Nanobody variants against Cas2

The target was the CRISPR-associated endoribonuclease Cas2 from Bacteroidales: MHILVTYDVDTTSKEGARRLRHVAKACIDYGQRVQNSVFECEVTEAQYCLLIERIKRIIDMSLDSVRFYILNKNENKRVKVIGVETAYKVNNALII

The starting nanobody, numbered sequentially rather than by an antibody scheme, was: EVQLVESGGGVVQPGGSLRLSCVASRISSPLLLMAWYRQTPGNQRDWLATILFSGSTDYADSVKGRFTVSRDNAKNTVYLQMNSLRPEDTALYYCRDSIREYWGQGTLVTVSS

Predicted complex (target, then binder):
């Protein structure tokens, strides 16, 4: 399955900078970086679940945001979000 | 803020071909995940194809082998080549920026004998 991973990690601290590097490292195992905080990955369903759980252990759920887009699904089944809202998510307002 | 404009729709006979275009403007970052949908009256929009920034693609089973999505990153344009058209392909066709969550206005395709 093809997925796109976008993330917005709060890097205002040294701990945040570390989390950013670790999110990128997790995504590199499954795909390629296409923008600074964007990866294109090819995964099995099992690998997808493992990647989600790995990223949950890395991020701060109150500060960080990660979005998973599944390419072969209709719009309302396409996106999984963990963490907080980001600029990539907004329909109504831009939140950074 | 993004603006998506579809074009290339029209009337065609069964077995014919059309090429749709979707031009994006008012963007400051790349088109990361673009998709084509279609809608018939009284129904939800159906996903047809998706294209990533890299050019990697995925297709709904109903159009695989007949439709091809492509992109020109220099022109901020995504294309849908539709071959072997059938009456069931008659619909309003939409371009979608799935990251910015923005729909174009649509272009009408009519396949009639």
């Amino acid at each position: 399955m093809h997925i796109l991973v976008t993330y917005d990690v709060d890097t205002t601290s040294k701990e945040g900078a570390r989390r950013l590097r670790h999110v990128a490292k997790a995504c590199i195992d499954y795909g390629q970086r296409v923008q600074n905080s964007v990866f294109e990955c090819e995964v099995t369903e099992a690998q997808y679940c493992l990647l989600i759980e790995r990223i949950k252990r890395i991020i701060d759920m109150s500060l960080d945001s990660v979005r998973f887009y599944i390419l072969n699904k209709n719009e309302n089944k396409r996106v999984k979000v963990i963490g907080v809202e980001t600029a990539y998510k907004v329909n109504n307002a831009l939140i950074i | 803020e993004v603006q998506l404009v579809e074009s290339g729709g029209g009337v065609v006979q069964p077995g014919g071909s059309l090429r749709l275009s979707c031009v994006a403007s008012r963007i400051s970052s790349p088109l990361l995940l673009m998709a084509w949908y279609r809608q018939t009256p009284g129904n939800q929009r159906d996903w047809l194809a998706t294209i990533l920034f890299s050019g990697s693609t995925d297709y709904a089973d109903s159009v695989k082998g007949r439709f091809t999505v492509s992109r020109d990153n220099a022109k901020n344009t995504v294309y849908l080549q539709m071959n072997s058209l059938r009456p069931e392909d008659t619909a309003l066709y939409y371009c979608r920026d799935s990251i910015r969550e923005y729909w174009g206005q649509g272009t009408l395709v009519t396949v009639s004998s």

All structures here were modelled, so every effect on binding is a prediction and not a measurement.

Variant 1 made the edits Leu32Ile and Leu33Ile in CDR1 of the starting design, the initial incumbent. Leu32 had packed against the target's Val38, and Leu33 against its Leu4 and Tyr69. The variant ranked far lower and could not be placed reliably on Cas2. Isoleucine is as hydrophobic as leucine but branches closer to the backbone, so shape may have mattered at one or both positions.

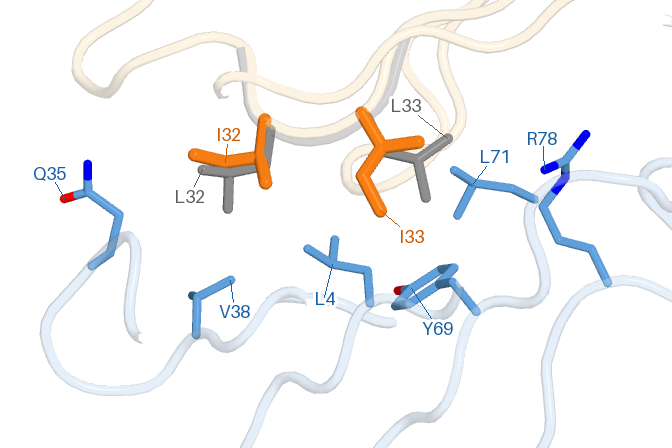
Leu32Ile and Leu33Ile laid onto the earlier pose near target Leu4, Val38 and Tyr69, with old side chains gray, new ones orange and target residues blue. The close-ups each come from a single predicted structure, whose polar contacts are dashed; the discussion ignores those that don't recur across predictions.

Variant 2 combined Leu32Trp with Thr50His in CDR2. Leu32 had rested on target Val38, while Thr50 lay against target Leu71 and hydrogen-bonded to its backbone. It underperformed badly in silico, with no dependable binding geometry. Both edits put a rigid ring in place of a smaller side chain, and either could have crowded the interface.

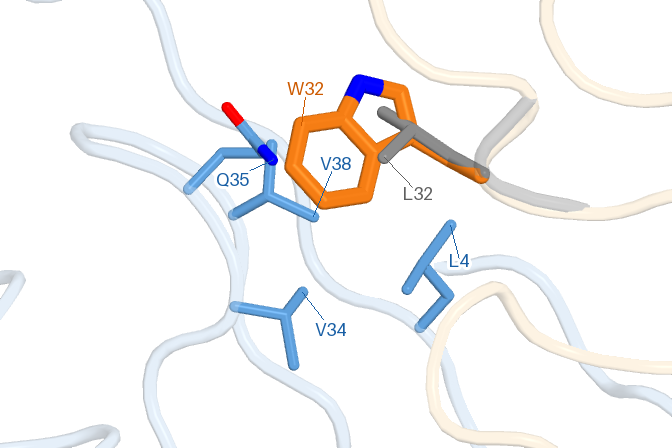
Leu32Trp laid onto the earlier pose beside target Leu4, Val34, Gln35 and Val38.

Variant 3 carried only Ile99Tyr, in CDR3, where the isoleucine had packed against target Leu4 and Tyr69. The edit was expected to hurt binding, and the nanobody's placement became uncertain. This hydrophobic patch on the target's strands may suit a compact aliphatic group better than a long ring with a polar tip.

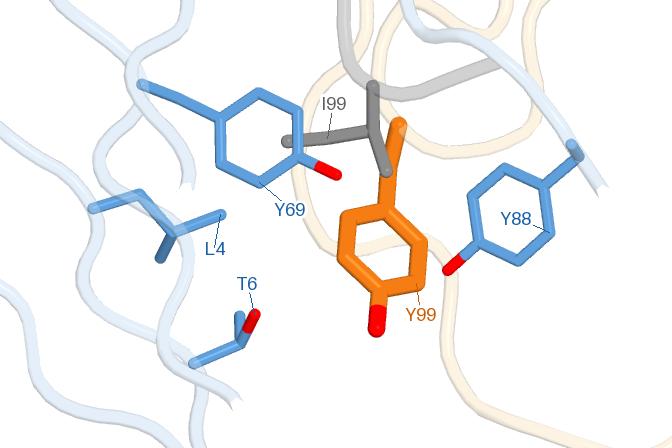
Ile99Tyr with target Leu4, Thr6, Tyr69 and Tyr88.

Variant 4 paired Thr50Leu with Ser54Lys in CDR2. Thr50 had hydrogen-bonded to the backbone of target Leu71, and Ser54 to target Glu40 through both backbone and side chain. The modelled interface deteriorated sharply, leaving no trustworthy pose. Lysine might seem a natural partner for glutamate, but its long, flexible chain may not reproduce serine's short-range bonding. Leucine also removed the hydroxyl at position 50, so the cause remained ambiguous.

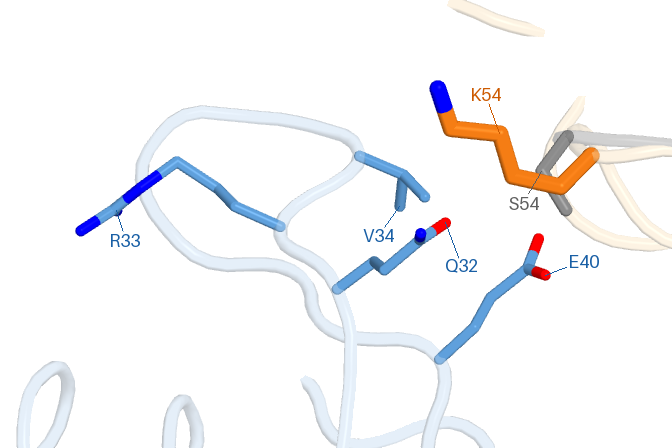
Ser54Lys near target Gln32, Arg33, Val34 and Glu40.

Variant 5 introduced Phe53Met in CDR2 and Glu101Tyr in CDR3. The backbone of Phe53 had hydrogen-bonded to target Glu40, and Glu101 had formed a salt bridge with target Arg67. Together the edits were predicted to destabilize the complex, and its arrangement was unresolved. Methionine retains the same backbone groups, so the lost ring or the lost charge was a likelier cause.

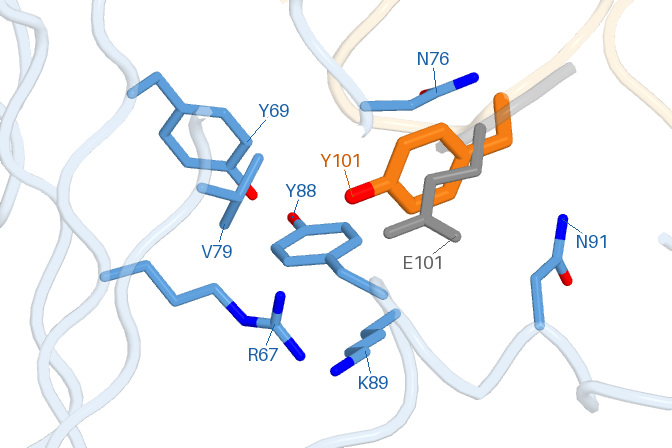
Glu101Tyr with target Arg67, Tyr69, Tyr88 and Lys89.

Variant 6 tested Leu52Gly and Glu101Gly. Leu52, in CDR2, had packed against target Leu4, Glu40 and Leu71, while Glu101 paired with target Arg67. This design ranked far below the incumbent and yielded no convincing complex. Removing the leucine probably left a gap in the hydrophobic packing, although the missing charge and the flexibility of glycine could also have contributed.

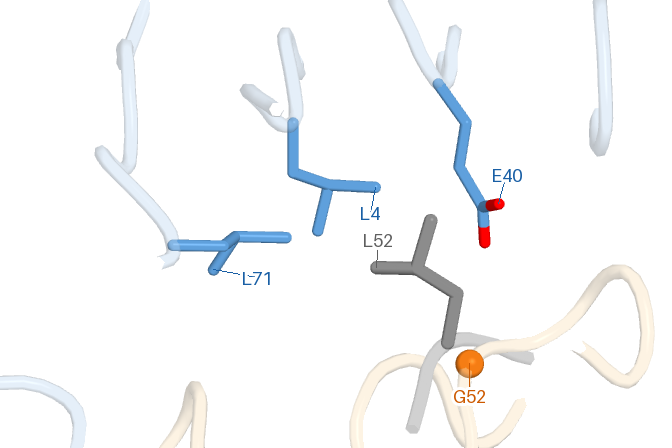
Leu52Gly facing target Leu4, Glu40 and Leu71.

Variant 7 changed CDR3 with Ser98His and Glu101Gln. Ser98 had hydrogen-bonded to target Glu75, and Glu101 had paired with target Arg67. The edits were expected to hurt substantially, and the model settled on no clear orientation. Glutamine keeps glutamate's shape without its charge, and histidine is much bulkier than serine, but their effects could not be separated.

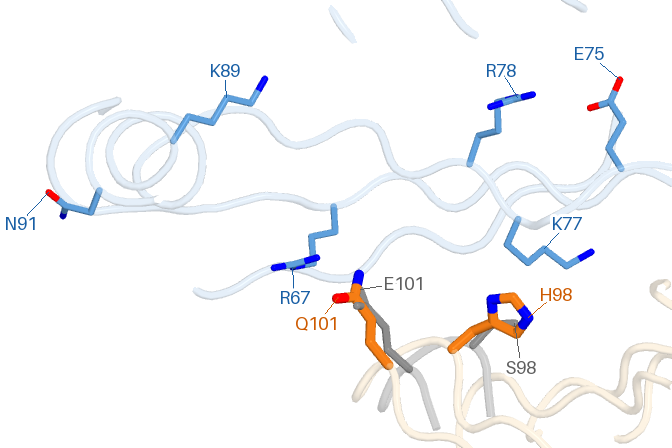
Ser98His and Glu101Gln near target Arg67, Glu75, Lys77 and Arg78.

Variant 8 made the single edit Pro30Asn in CDR1, where proline had lain against target Gln35. It underperformed the incumbent in silico, and its position on the target was doubtful. Proline restricts the backbone and offers a small nonpolar surface, and a more flexible, polar asparagine may have given up both advantages.

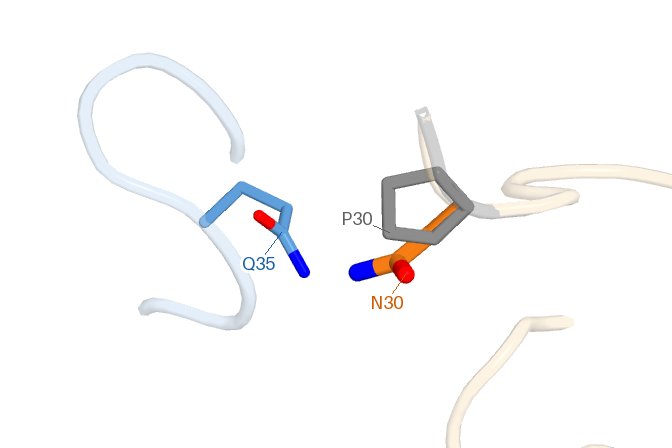
Pro30Asn laid onto the earlier pose beside target Gln35.

Variant 9 joined Ser54Lys with Ile99Thr. Ser54 had bonded to target Glu40, and Ile99 had covered target Leu4 and Tyr69. Strong destabilization was predicted, with no reliable contacts to inspect. Threonine is branched like isoleucine but smaller and more polar, which could weaken the packing. Lysine at 54 had now appeared in two poor variants, though never alone.

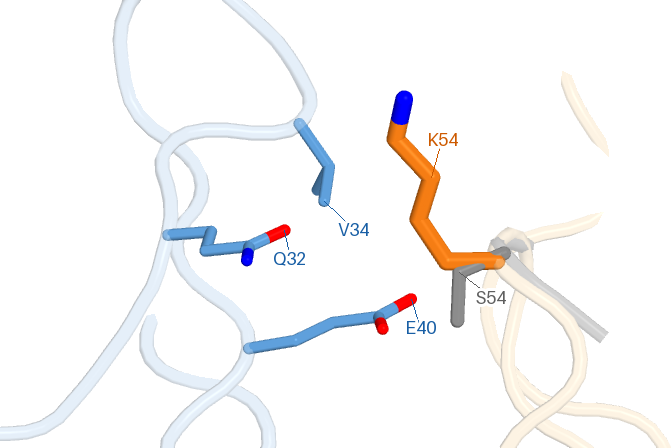
Ser54Lys with target Gln32, Val34 and Glu40.

Variant 10 consisted of Thr57Asp in CDR2, at a residue that had only grazed target His2. The variant ranked lower and lacked a well-defined pose. So faint an original contact did not explain the result.

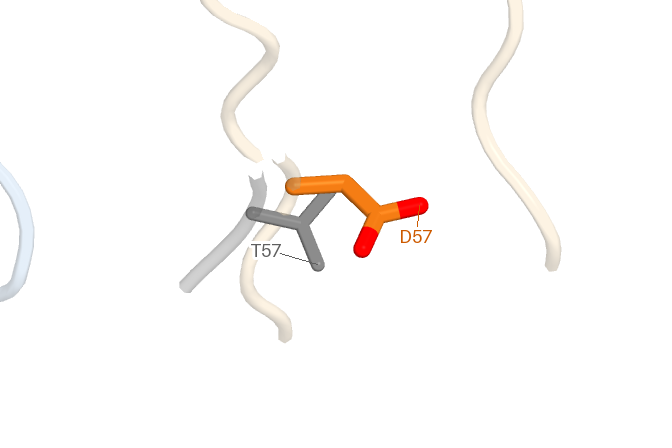
Thr57Asp, with no target residue close enough to be drawn.

Variant 11 brought together Leu33Tyr and Leu52Thr. Both leucines had touched target Leu4, with Leu33 also reaching Tyr69 and Leu52 reaching Glu40 and Leu71. The modelled interface deteriorated severely, and the docking could not be trusted. One side chain grew, the other shrank and both gained a hydroxyl, plausibly spoiling the fit to a largely nonpolar surface.

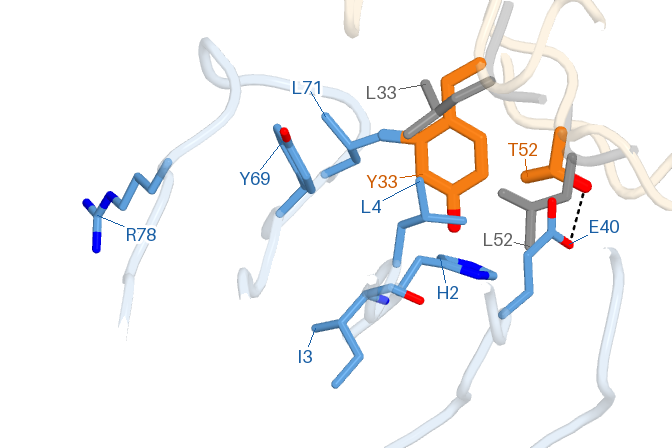
Leu33Tyr and Leu52Thr among target His2, Leu4, Glu40, Tyr69 and Leu71.

Variant 12 combined Ser56Phe in CDR2 with Ser98Leu in CDR3. Ser56 had been at the edge of contact with target His2, and Ser98 had hydrogen-bonded to target Glu75. The modelled interface improved, and this became the incumbent. In a shifted pose, Phe56 packed against target His2 and Leu71, while Leu98 only brushed target Tyr69. The binder's Leu33 and Ile99 lost their packing on target Leu4, and its Glu101 lost the salt bridge to Arg67, which was evidently dispensable in this pose. The added aromatic packing was the most plausible benefit, although Phe56 was not tested alone.

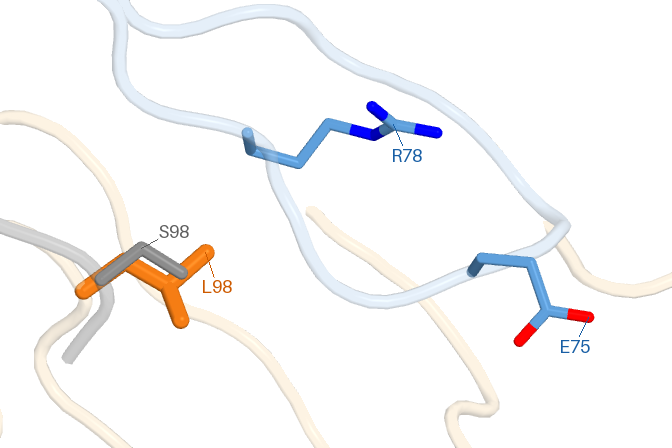
Ser98Leu near target Glu75 and Arg78.

Variant 13 added Phe53Tyr and Leu98Glu. In the incumbent, Phe53 packed against target Val34 and bonded through its backbone to Glu40, while Leu98 had little contact beyond a touch on target Tyr69. The pair was predicted to stabilize the complex, and both edits were carried forward. Tyr53 hydrogen-bonded to target Gln35, and Glu98 lightly touched target Tyr69 and Asn76. The binder's Leu33 regained target Leu4 and reached Leu71, from which Thr50 withdrew. The new hydrogen bond may have helped, as may replacing a poorly buried leucine with a polar residue.

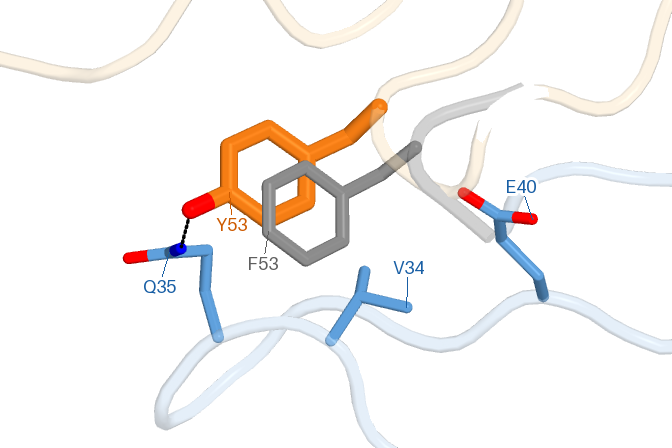
Phe53Tyr with target Val34, Gln35 and Glu40.

Variant 14 made the neighbouring edits Leu52Ile and Tyr53His. Leu52 had been packed against target Glu40 and Leu71, and Tyr53 bonded to target Gln35. It ranked far lower than the incumbent. Ile52 kept the same partners, but His53 made no lasting contact with the target. The pose moved, and the binder's Asp58 settled against target Asn72 while Ser54 lost its backbone bond to target Glu40. The shorter ring or the altered branching may have pulled CDR2 out of register.

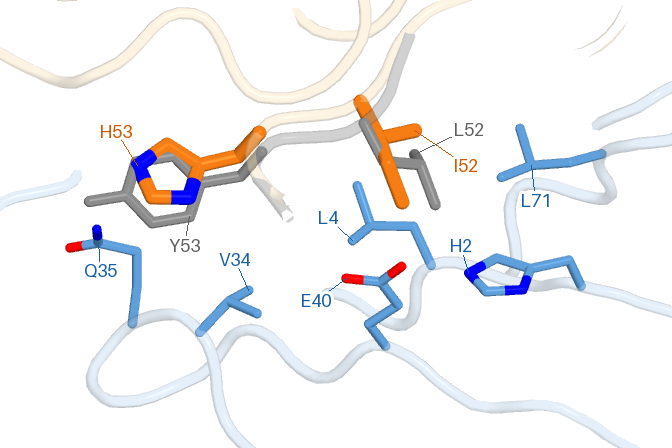
Leu52Ile and Tyr53His near target Leu4, Val34, Gln35, Glu40 and Leu71.

Variant 15 tested Glu98Arg and Arg100Leu in CDR3. Glu98 had skimmed target Tyr69 and Asn76, and Arg100 had no consistent partner on Cas2. The variant underperformed in silico. Arg98 hydrogen-bonded to the backbone of target Asn76 and Leu100 packed against target Ala93, so the new contacts did not account for the decline. One possibility was that a positive charge at 98 sat poorly near the target's Lys77.

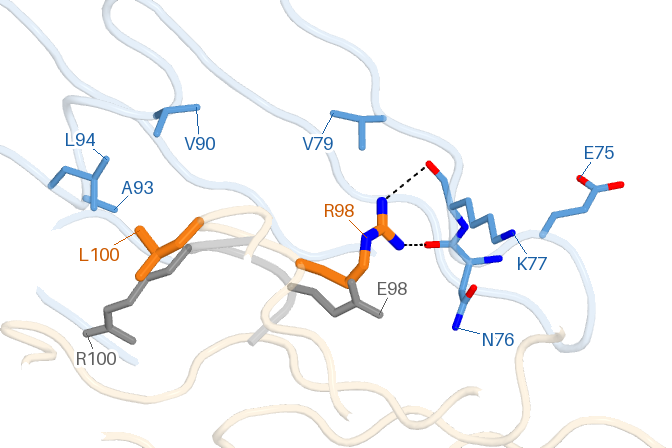
Glu98Arg and Arg100Leu near target Glu75, Asn76, Lys77 and Ala93.

Variant 16 applied Pro30Asn to the current incumbent, in which the proline still rested on target Gln35. The edit was again expected to hurt. Asn30 kept only a faint contact with Gln35, the pose shifted, and the binder's Tyr53 lost its hydrogen bond to that same glutamine. This supported the inference that proline helped hold this edge of the interface in place.

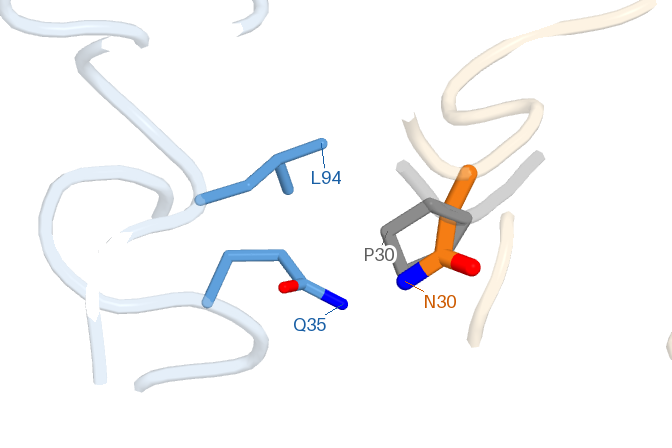
Pro30Asn with target Gln35 and Leu94.

Variant 17 carried Asp58Thr alone, in CDR2, where the aspartate had made only glancing contact with target Leu71 and Asn72. The modelled interface improved greatly, and the variant became the incumbent. Thr58 itself merely brushed target Leu71, Asn72 and Glu75. Nearby, the binder's Thr50 returned to target Leu71 and Leu52 gained His2 and Leu4, although Leu33 lost Leu4. Removing a negative charge near the target's Glu75 and hydrophobic Leu71 may have let CDR2 seat more closely.

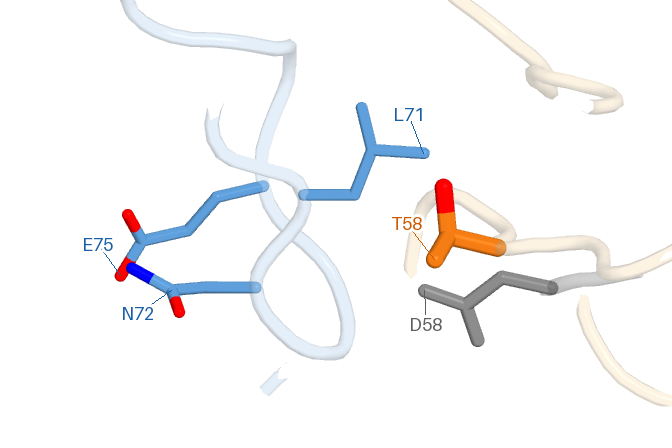
Asp58Thr beside target Leu71, Asn72 and Glu75.

Variant 17 was the best design overall and ranked far above the start, with a confidently predicted interface. It retained Phe53Tyr, Ser56Phe, Asp58Thr and Ser98Glu, the last by way of leucine.

Its sequence was: EVQLVESGGGVVQPGGSLRLSCVASRISSPLLLMAWYRQTPGNQRDWLATILYSGFTTYADSVKGRFTVSRDNAKNTVYLQMNSLRPEDTALYYCRDEIREYWGQGTLVTVSS

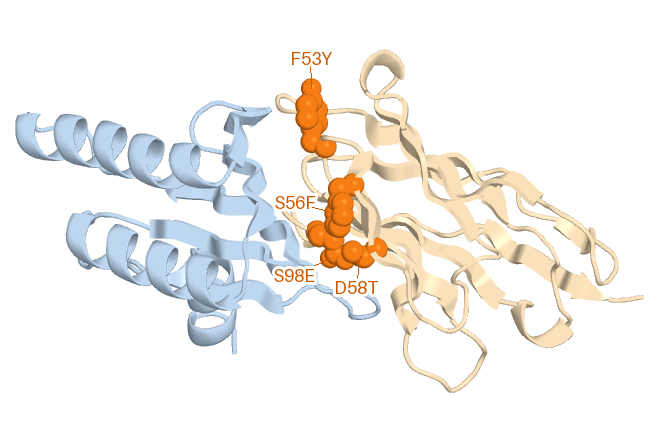
The final complex, with Cas2 pale blue, the nanobody pale orange and side chains that differ from the start as orange spheres.

The predictions favored a binder that covers the target's strands with well-fitted hydrophobic side chains. In the final model, Leu52 packed against target His2, Leu4, Glu40 and Leu71, with Phe56 also on His2 and Leu71 and the small Thr50 on Leu71. Leu33 covered target Tyr69 and Leu71, Ile99 met Tyr69, and Leu32 met Val38. Proline was preferred at 30, against target Gln35. Position 53 appeared to suit a large aromatic residue: the final Tyr53 lay on target Val34 rather than bonding to Gln35. Its backbone and the short, polar Ser54 supplied hydrogen bonds to target Glu40.

At the target's loop from Asn72 to Lys77, the models favored neutral threonine over aspartate at binder position 58, the clearest gain from a single edit. Glu98 ended in a salt bridge with target Lys77, although the binder's Arg96 remained close to that like charge. From the framework, Trp47 packed along target Asn74, Glu75 and Asn76, while Tyr37 hydrogen-bonded to Asn76 and Asp61 to Asn74.

The predictions argued most directly against asparagine at 30, aspartate at 57 or 58, and tyrosine at 99. With less certainty, because the edits came in pairs, they also disfavored reshaping the leucines at 32, 33 and 52, enlarging Thr50, methionine or histidine at 53, lysine at 54, and histidine or arginine at 98.